# Minibinder variants against heat shock protein 15

Target, heat shock protein 15 from Pseudomonadota: MAPRPDTTPAEPAGAVRADVWLWAARFFKTRSLAKRAIAGGKVGVNGGPCKPARMLHAGDRLEVSRGEERFEIEVLLLAEQRGPASVAQTLYRESAESRAAREAARQQRRLAGAVPAPSSRPDKHARRELMRLKERN

Starting minibinder, 63 residues: MSFRELMEHPDFQRELRELRRQYGDEPVRAGIELFRELFRQRMLEDYPASIIIEAFTSFVERN

Backbone model:
Amino acid sequence: MAPRPDTTPAEPAGAVRADVWLWAARFFKTRSLAKRAIAGGKVGVNGGPCKPARMLHAGDRLEVSRGEERFEIEVLLLAEQRGPASVAQTLYRESAESRAAREAARQQRRLAGAVPAPSSRPDKHARRELMRLKERN
Amino acid sequence: MSFRELMEHPDFQRELRELRRQYGDEPVRAGIELFRELFRQRMLEDYPASIIIEAFTSFVERN
């Protein structure tokens, strides 16, 4: 009789490589970029260091630095394939603090653009901003 | 678990009502359609209902 992996109904369903998961969740455009970010110390797992082949489980907490943004997230679902953005959004939850900090940064950018050094063409600028939001959506 | 079982799950129905109240009907409808497709693709079969409901809530909160 083959040895039963008595601890691992969770391993096939409950573990994915960190570099694969970060790519699937759309934090990085390619697996290679995710690997480089991990090696460069841009990703922490449960308060500790992360290797690209680190296996992630549901419930793991990640700290991800990407450009000027810092995310604090909790892994909810696992994926080994990269799907559309709507699917990626199901894979994790962002902490309230992280979400608030990113929203505050966006508000600061909006205020800087709307400061009365008057956007000299507000209609065209507003329309371009709307198109960018639609594409992001 | 199946999509029908999720839609009939009391904890999920309670969460749907709260999410509709807080975020409106449209994001909840979009989430239901997305999760129906995820079940059709068999992406959610190995998760407990509590995790699926949490992932659904995360999607709605972000949309």
């Amino acid at each position: 009789m083959a040895p039963r992996p008595d601890t691992t109904p969770a391993e096939p369903a409950g573990a994915v490589r960190a570099d694969v998961w970060l790519w699937a969740a759309r934090f990085f455009k390619t697996r290679s970029l995710a690997k480089r970010a991990i090696a460069g110390g841009k990703v922490g797992v449960n308060g500790g260091p992360c290797k690209p082949a680190r296996m992630l489980h549901a419930g793991d907490r990640l700290e991800v630095s990407r450009g000027e943004e810092r995310f604090e997230i909790e892994v909810l679902l696992l994926a080994e394939q990269r799907g559309p953005a709507s699917v990626a959004q199901t894979l994790y939850r962002e902490s309230a603090e992280s979400r608030a900090a990113r929203e505050a940064a966006r508000q600061q950018r909006r205020l800087a653009g709307a400061v009365p050094a008057p956007s000299s063409r507000p209609d065209k600028h507003a329309r371009r901003e709307l198109m960018r939001l639609k594409e992001r959506n | 678990m199946s999509f029908r079982e999720l839609m009939e799950h009391p904890d999920f129905q309670r969460e749907l009502r709260e999410l509709r109240r807080q975020y409106g009907d449209e994001p909840v409808r979009a989430g239901i359609e997305l999760f129906r497709e995820l079940f059709r693709q068999r992406m959610l079969e190995d998760y407990p209902a509590s995790i699926i409901i949490e992932a659904f809530t995360s999607f709605v909160e972000r949309n």

The site on the target centres on a loop (L76, L77, L78), a helix (S86, V87, Q89, T90) and a strand (Y92, R93). The binder meets it with helices 3 and 4, the loop between them and its final residue.

All structures and changes in binding described here are computed predictions, not measurements. Each design mutates the running best, initially the starting binder, and is compared with it.

## 1. N63Q

Q: What does lengthening the binder's last residue do?

A: N63Q is predicted to be very helpful and gives the new running best. Both amides hydrogen-bond to target Q89, but glutamine reaches one carbon farther. Elsewhere, binder I51 gains contact with target L76, while binder L38 loses its contact with target V87. The extra reach may let the binder settle more comfortably.

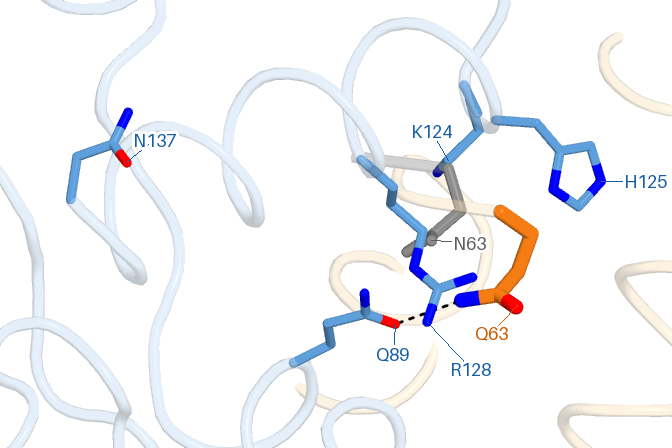
N63Q near target Q89, K124 and H125, with the old side chain gray, the new one orange and target residues blue. These views use one predicted model apiece and draw its polar contacts as dashes; some don't hold up in repeat predictions, and the text doesn't count them.

## 2. P48Y

Q: How does tyrosine fare in place of the proline before helix 4?

A: P48Y is far inferior by the score. Neither residue keeps steady contact with the target, yet the binder shifts position. Proline restricts the backbone and may hold this loop in shape for neighbouring binder Y47.

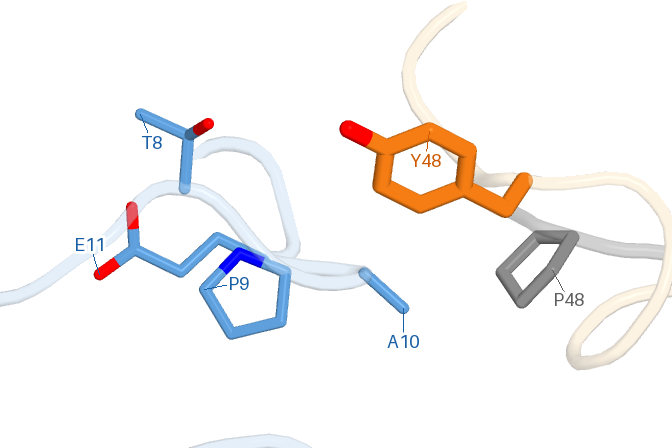
P48Y with target T8, P9, A10 and E11.

## 3. F35L + L44F + V60L

Q: What comes of exchanging hydrophobic residues in helix 3, the following loop and helix 4?

A: The combination is predicted to be very harmful. In the running best, binder F35 rests against target T90 and binder L44 against target L77, while binder V60 has no regular partner. The variant cannot be placed reliably. Altered shapes may spoil the fit, but no single mutation can be blamed.

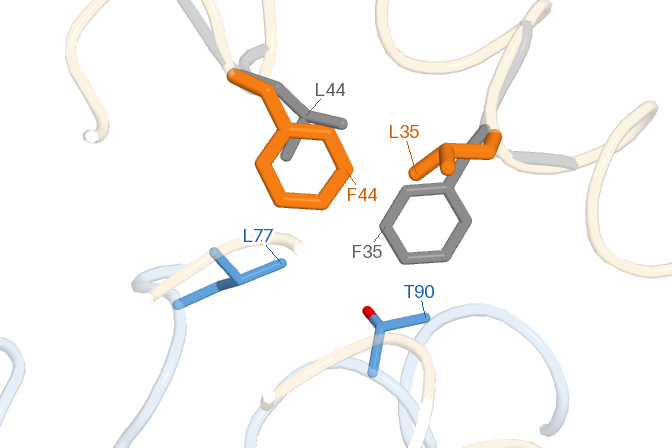
L44F and F35L laid onto the earlier pose, with target L77 and T90.

## 4. P48L + V60M + E61F

Q: What if the loop proline and two helix 4 residues become leucine, methionine and phenylalanine?

A: By the score, this design is much inferior. Of the three original residues, only E61 engages the target, through a salt bridge to R99 that phenylalanine cannot form. No dependable binding arrangement emerges, perhaps because of the lost charge or the lost proline.

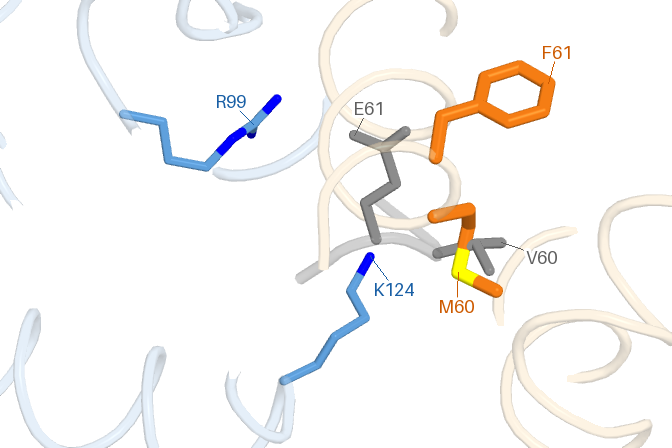
E61F and V60M laid onto the earlier pose, with target R99 and K124.

## 5. Y47L

Q: How does leucine compare with the loop's tyrosine?

A: Y47L is predicted to be strongly harmful. Binder Y47 lies against target L77 and hydrogen-bonds to the backbone of target L78. Leucine has neither the ring nor the hydroxyl, which may be why the binder's placement becomes uncertain.

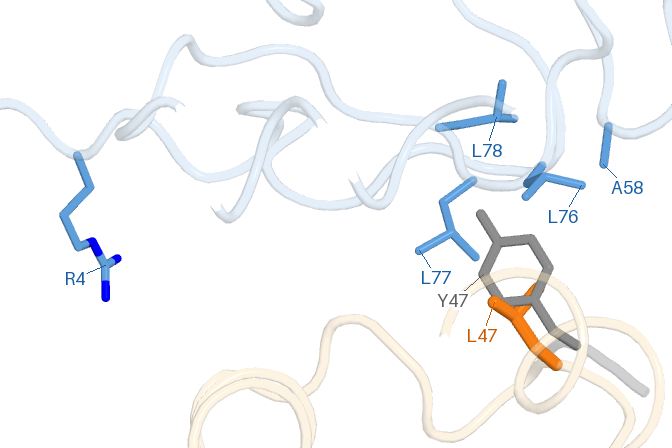
Y47L with target L76, L77 and L78.

## 6. R62D

Q: What follows from reversing a charge near the end of helix 4?

A: R62D is far inferior by the score. Binder R62 leans on target Q89 and Y92 and hydrogen-bonds to their backbones. Aspartate yields no trustworthy complex, plausibly because its short, negative side chain is poorly matched to backbone carbonyls.

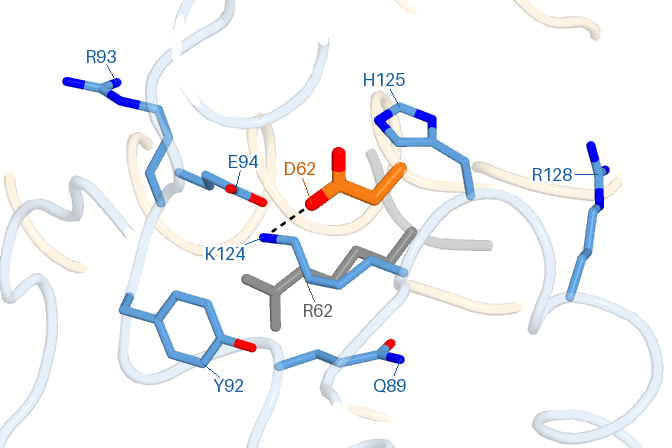
R62D with target Q89, Y92, R93 and E94.

## 7. Q22R + S58N + R62A

Q: How does an arginine in helix 2 combine with asparagine and alanine in helix 4?

A: Together they are predicted to be very harmful. Binder position 22 has no steady contact either way. Like serine, N58 bonds to the backbones of target Q89 and Y92, but A62 loses arginine's bonds and only grazes target Q89 and R127. The binder shifts: its L38 regains target V87, while its I51 and A55 lose target L76 and T90, respectively. This design alone cannot separate the causes.

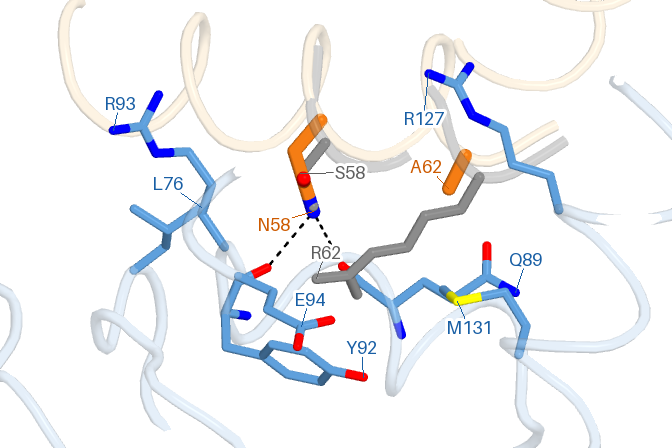
S58N and R62A with target Q89, Y92, R93 and R127.

## 8. Q22R + R42G + R62A

Q: What happens when Q22R and R62A come with a glycine after helix 3?

A: This design is superior by the score, and all three mutations join the running best. Binder positions 22 and 42 have no lasting target contacts before or after. A62 touches target Q89 but gives up arginine's hydrogen bonds, so those appear dispensable here. The contacts do not explain the gain, and the credit belongs to the set.

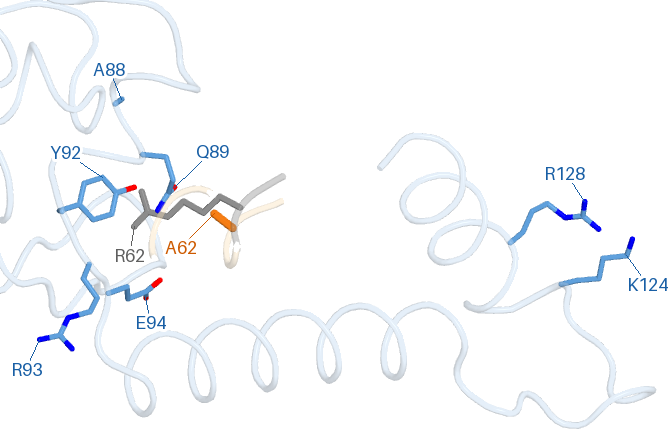
R62A with target A88, Q89 and Y92.

## 9. M43I + I51L + A55T

Q: What is the effect of changing side-chain branching in the loop and helix 4?

A: These mutations are predicted to be highly harmful. Beforehand, binder I51 meets target L76, binder A55 nestles against target L77 and T90, and binder M43 has no steady partner. Afterwards the binding mode is unclear. Threonine may crowd alanine's space, though the other mutations could contribute.

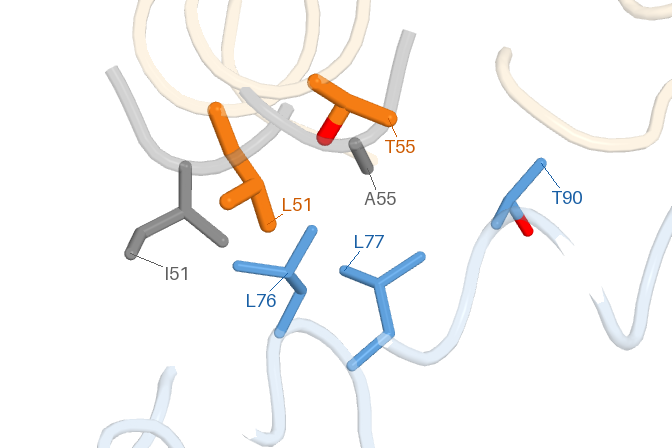
A55T and I51L with target L76, L77 and T90.

## 10. L38D

Q: How does aspartate fare at position 38 in helix 3?

A: The score rates L38D far inferior. Binder L38 only brushes target V87 and T90, yet the variant finds no convincing placement. A charge here may be costly to shield from water, or may unsettle the binder's helix.

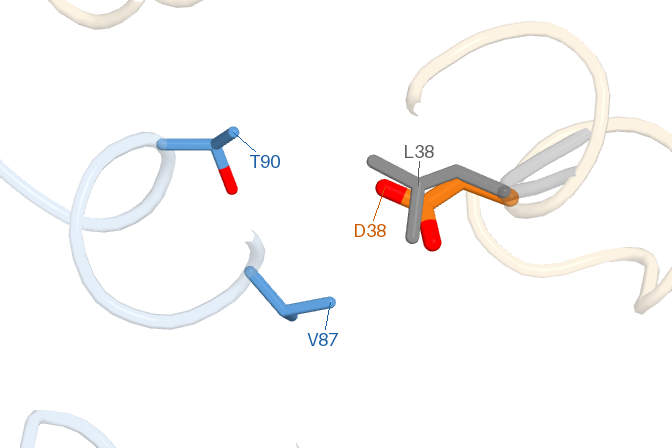
L38D laid onto the earlier pose, with target V87 and T90.

## 11. L34N

Q: What does a neutral, polar residue do one turn earlier?

A: L34N is predicted to be very harmful. Binder L34 sits against target S86, and with asparagine the complex is no longer well defined. The two side chains are similar in size, which suggests that leucine's nonpolar character matters.

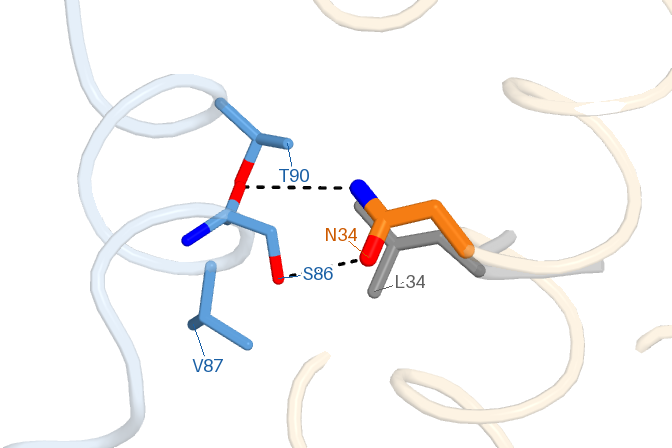
L34N with target S86, V87 and T90.

## 12. L34Y

Q: And an aromatic residue at the same position?

A: L34Y is also much inferior by the score. Leucine's contact with target S86 again gives way to an uncertain arrangement. Taken with L34N, this suggests a need for both moderate size and a nonpolar surface.

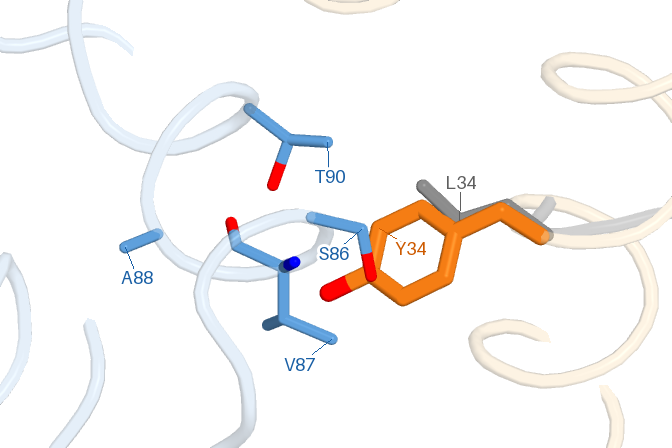
L34Y laid onto the earlier pose, with target S86, V87, A88 and T90.

## 13. L44T + E54Y + A55T

Q: What do two threonines and a tyrosine do across the loop and helix 4?

A: The trio is predicted to be strongly harmful. Binder L44 and A55 both cover target L77, while binder E54 touches target L76 and lies near the like-charged target E74. Tyrosine removes that charge, but the variant cannot be positioned with confidence. A55T is shared with design 9, making it a suspect, though an unproven one.

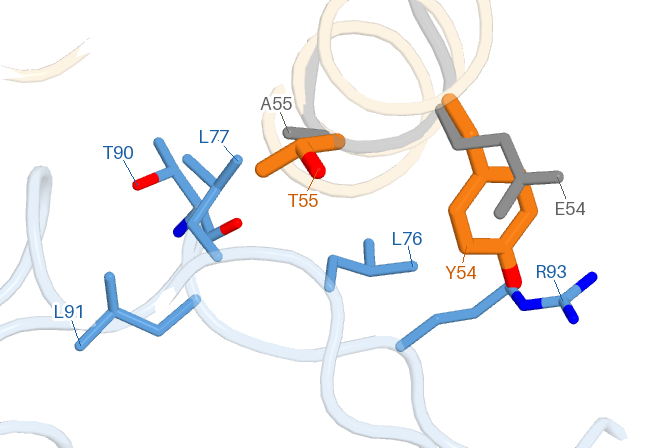
A55T and E54Y laid onto the earlier pose, with target L76, L77, T90 and R93.

## 14. S58N

Q: How does this helix 4 mutation behave on its own?

A: By the score, S58N is far inferior. Asparagine keeps serine's hydrogen bonds to the backbones of target Q89 and Y92 and adds contact with target L76 and R93. Binder E54 also gains a salt bridge to target R93. These contacts do not explain the loss, though the larger residue may fit with strain. S58N may therefore have hurt design 7 too.

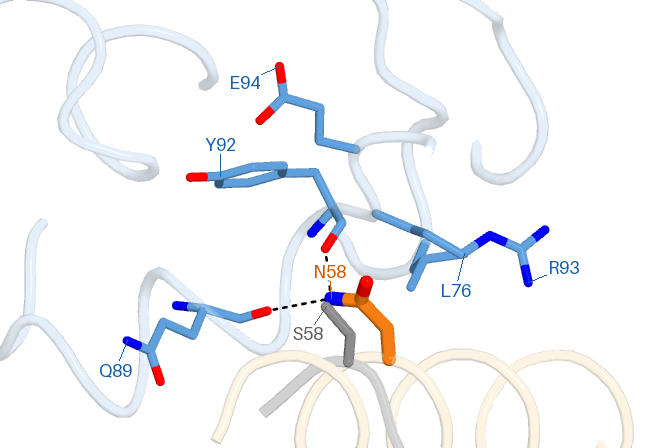
S58N with target L76, Q89, Y92 and R93.

## 15. Y47I

Q: What if isoleucine replaces the loop's tyrosine?

A: Y47I is predicted to be very harmful. Contact with target L77 survives, but the hydrogen bond to the backbone of target L78 disappears and the binder moves. As with Y47L, a hydrophobic side chain alone seems insufficient.

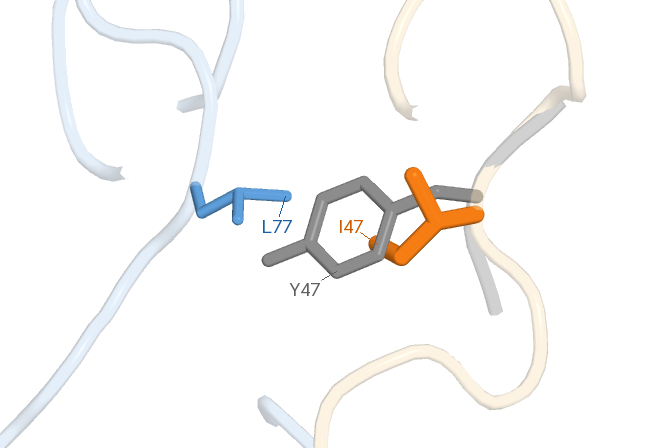
Y47I with target L77, the old binder laid onto the new pose.

## 16. E54A

Q: What does trimming this helix 4 glutamate to alanine do?

A: E54A is predicted to be helpful and enters the running best. Alanine keeps the contact with target L76 and removes a negative charge near target E74. Binder E54 pairs with target R93 in the starting design, but that salt bridge is already absent here. Reduced repulsion is a likely reason, and alanine also suits a helix.

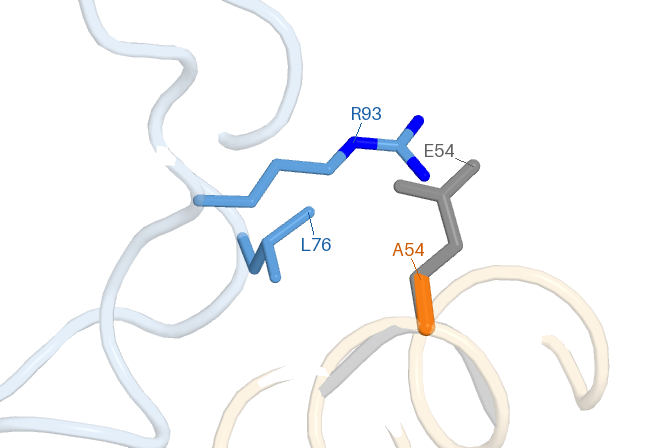
E54A with target L76 and R93, the old binder laid onto the new pose.

## The overall best

Design 16 carries Q22R + R42G + E54A + R62A + N63Q. It is far superior to the start by the score, and its interface is predicted with confidence.

Final sequence: MSFRELMEHPDFQRELRELRRRYGDEPVRAGIELFRELFRQGMLEDYPASIIIAAFTSFVEAQ

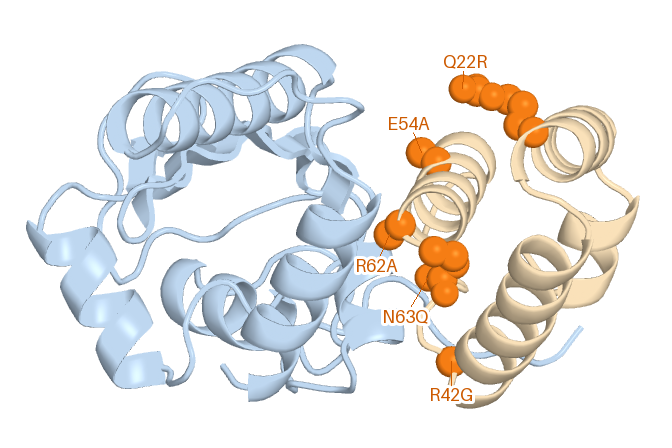
The final complex, with the target pale blue, the binder pale orange and side chains that differ from the start as orange spheres.

## What this target wants from a binder

The predictions favor nonpolar cover for target L76 and L77, supplied by binder L44, Y47, I51, A54 and A55. Against the target helix, they favor binder L34 and F59 at target S86, and binder F35 at target T90. Several of these roles rest on modelled contacts or combined mutations rather than isolated tests.

They also favor hydrogen bonds to the target backbone, from a tyrosine at binder position 47 and a compact serine at 58. Glutamine is preferred to asparagine at 63, although in the final complex it makes a backbone hydrogen bond with target R127 instead of bonding to target Q89. Alanine suits binder position 54 and, alongside Q22R + R42G, position 62.

In the binder, the predictions argue against negative charge at 38, 54 or 62, polar or bulky replacements at 34, aliphatic replacements at 47 and asparagine at 58. They support keeping P48 for loop shape and, more tentatively, keeping position 55 small.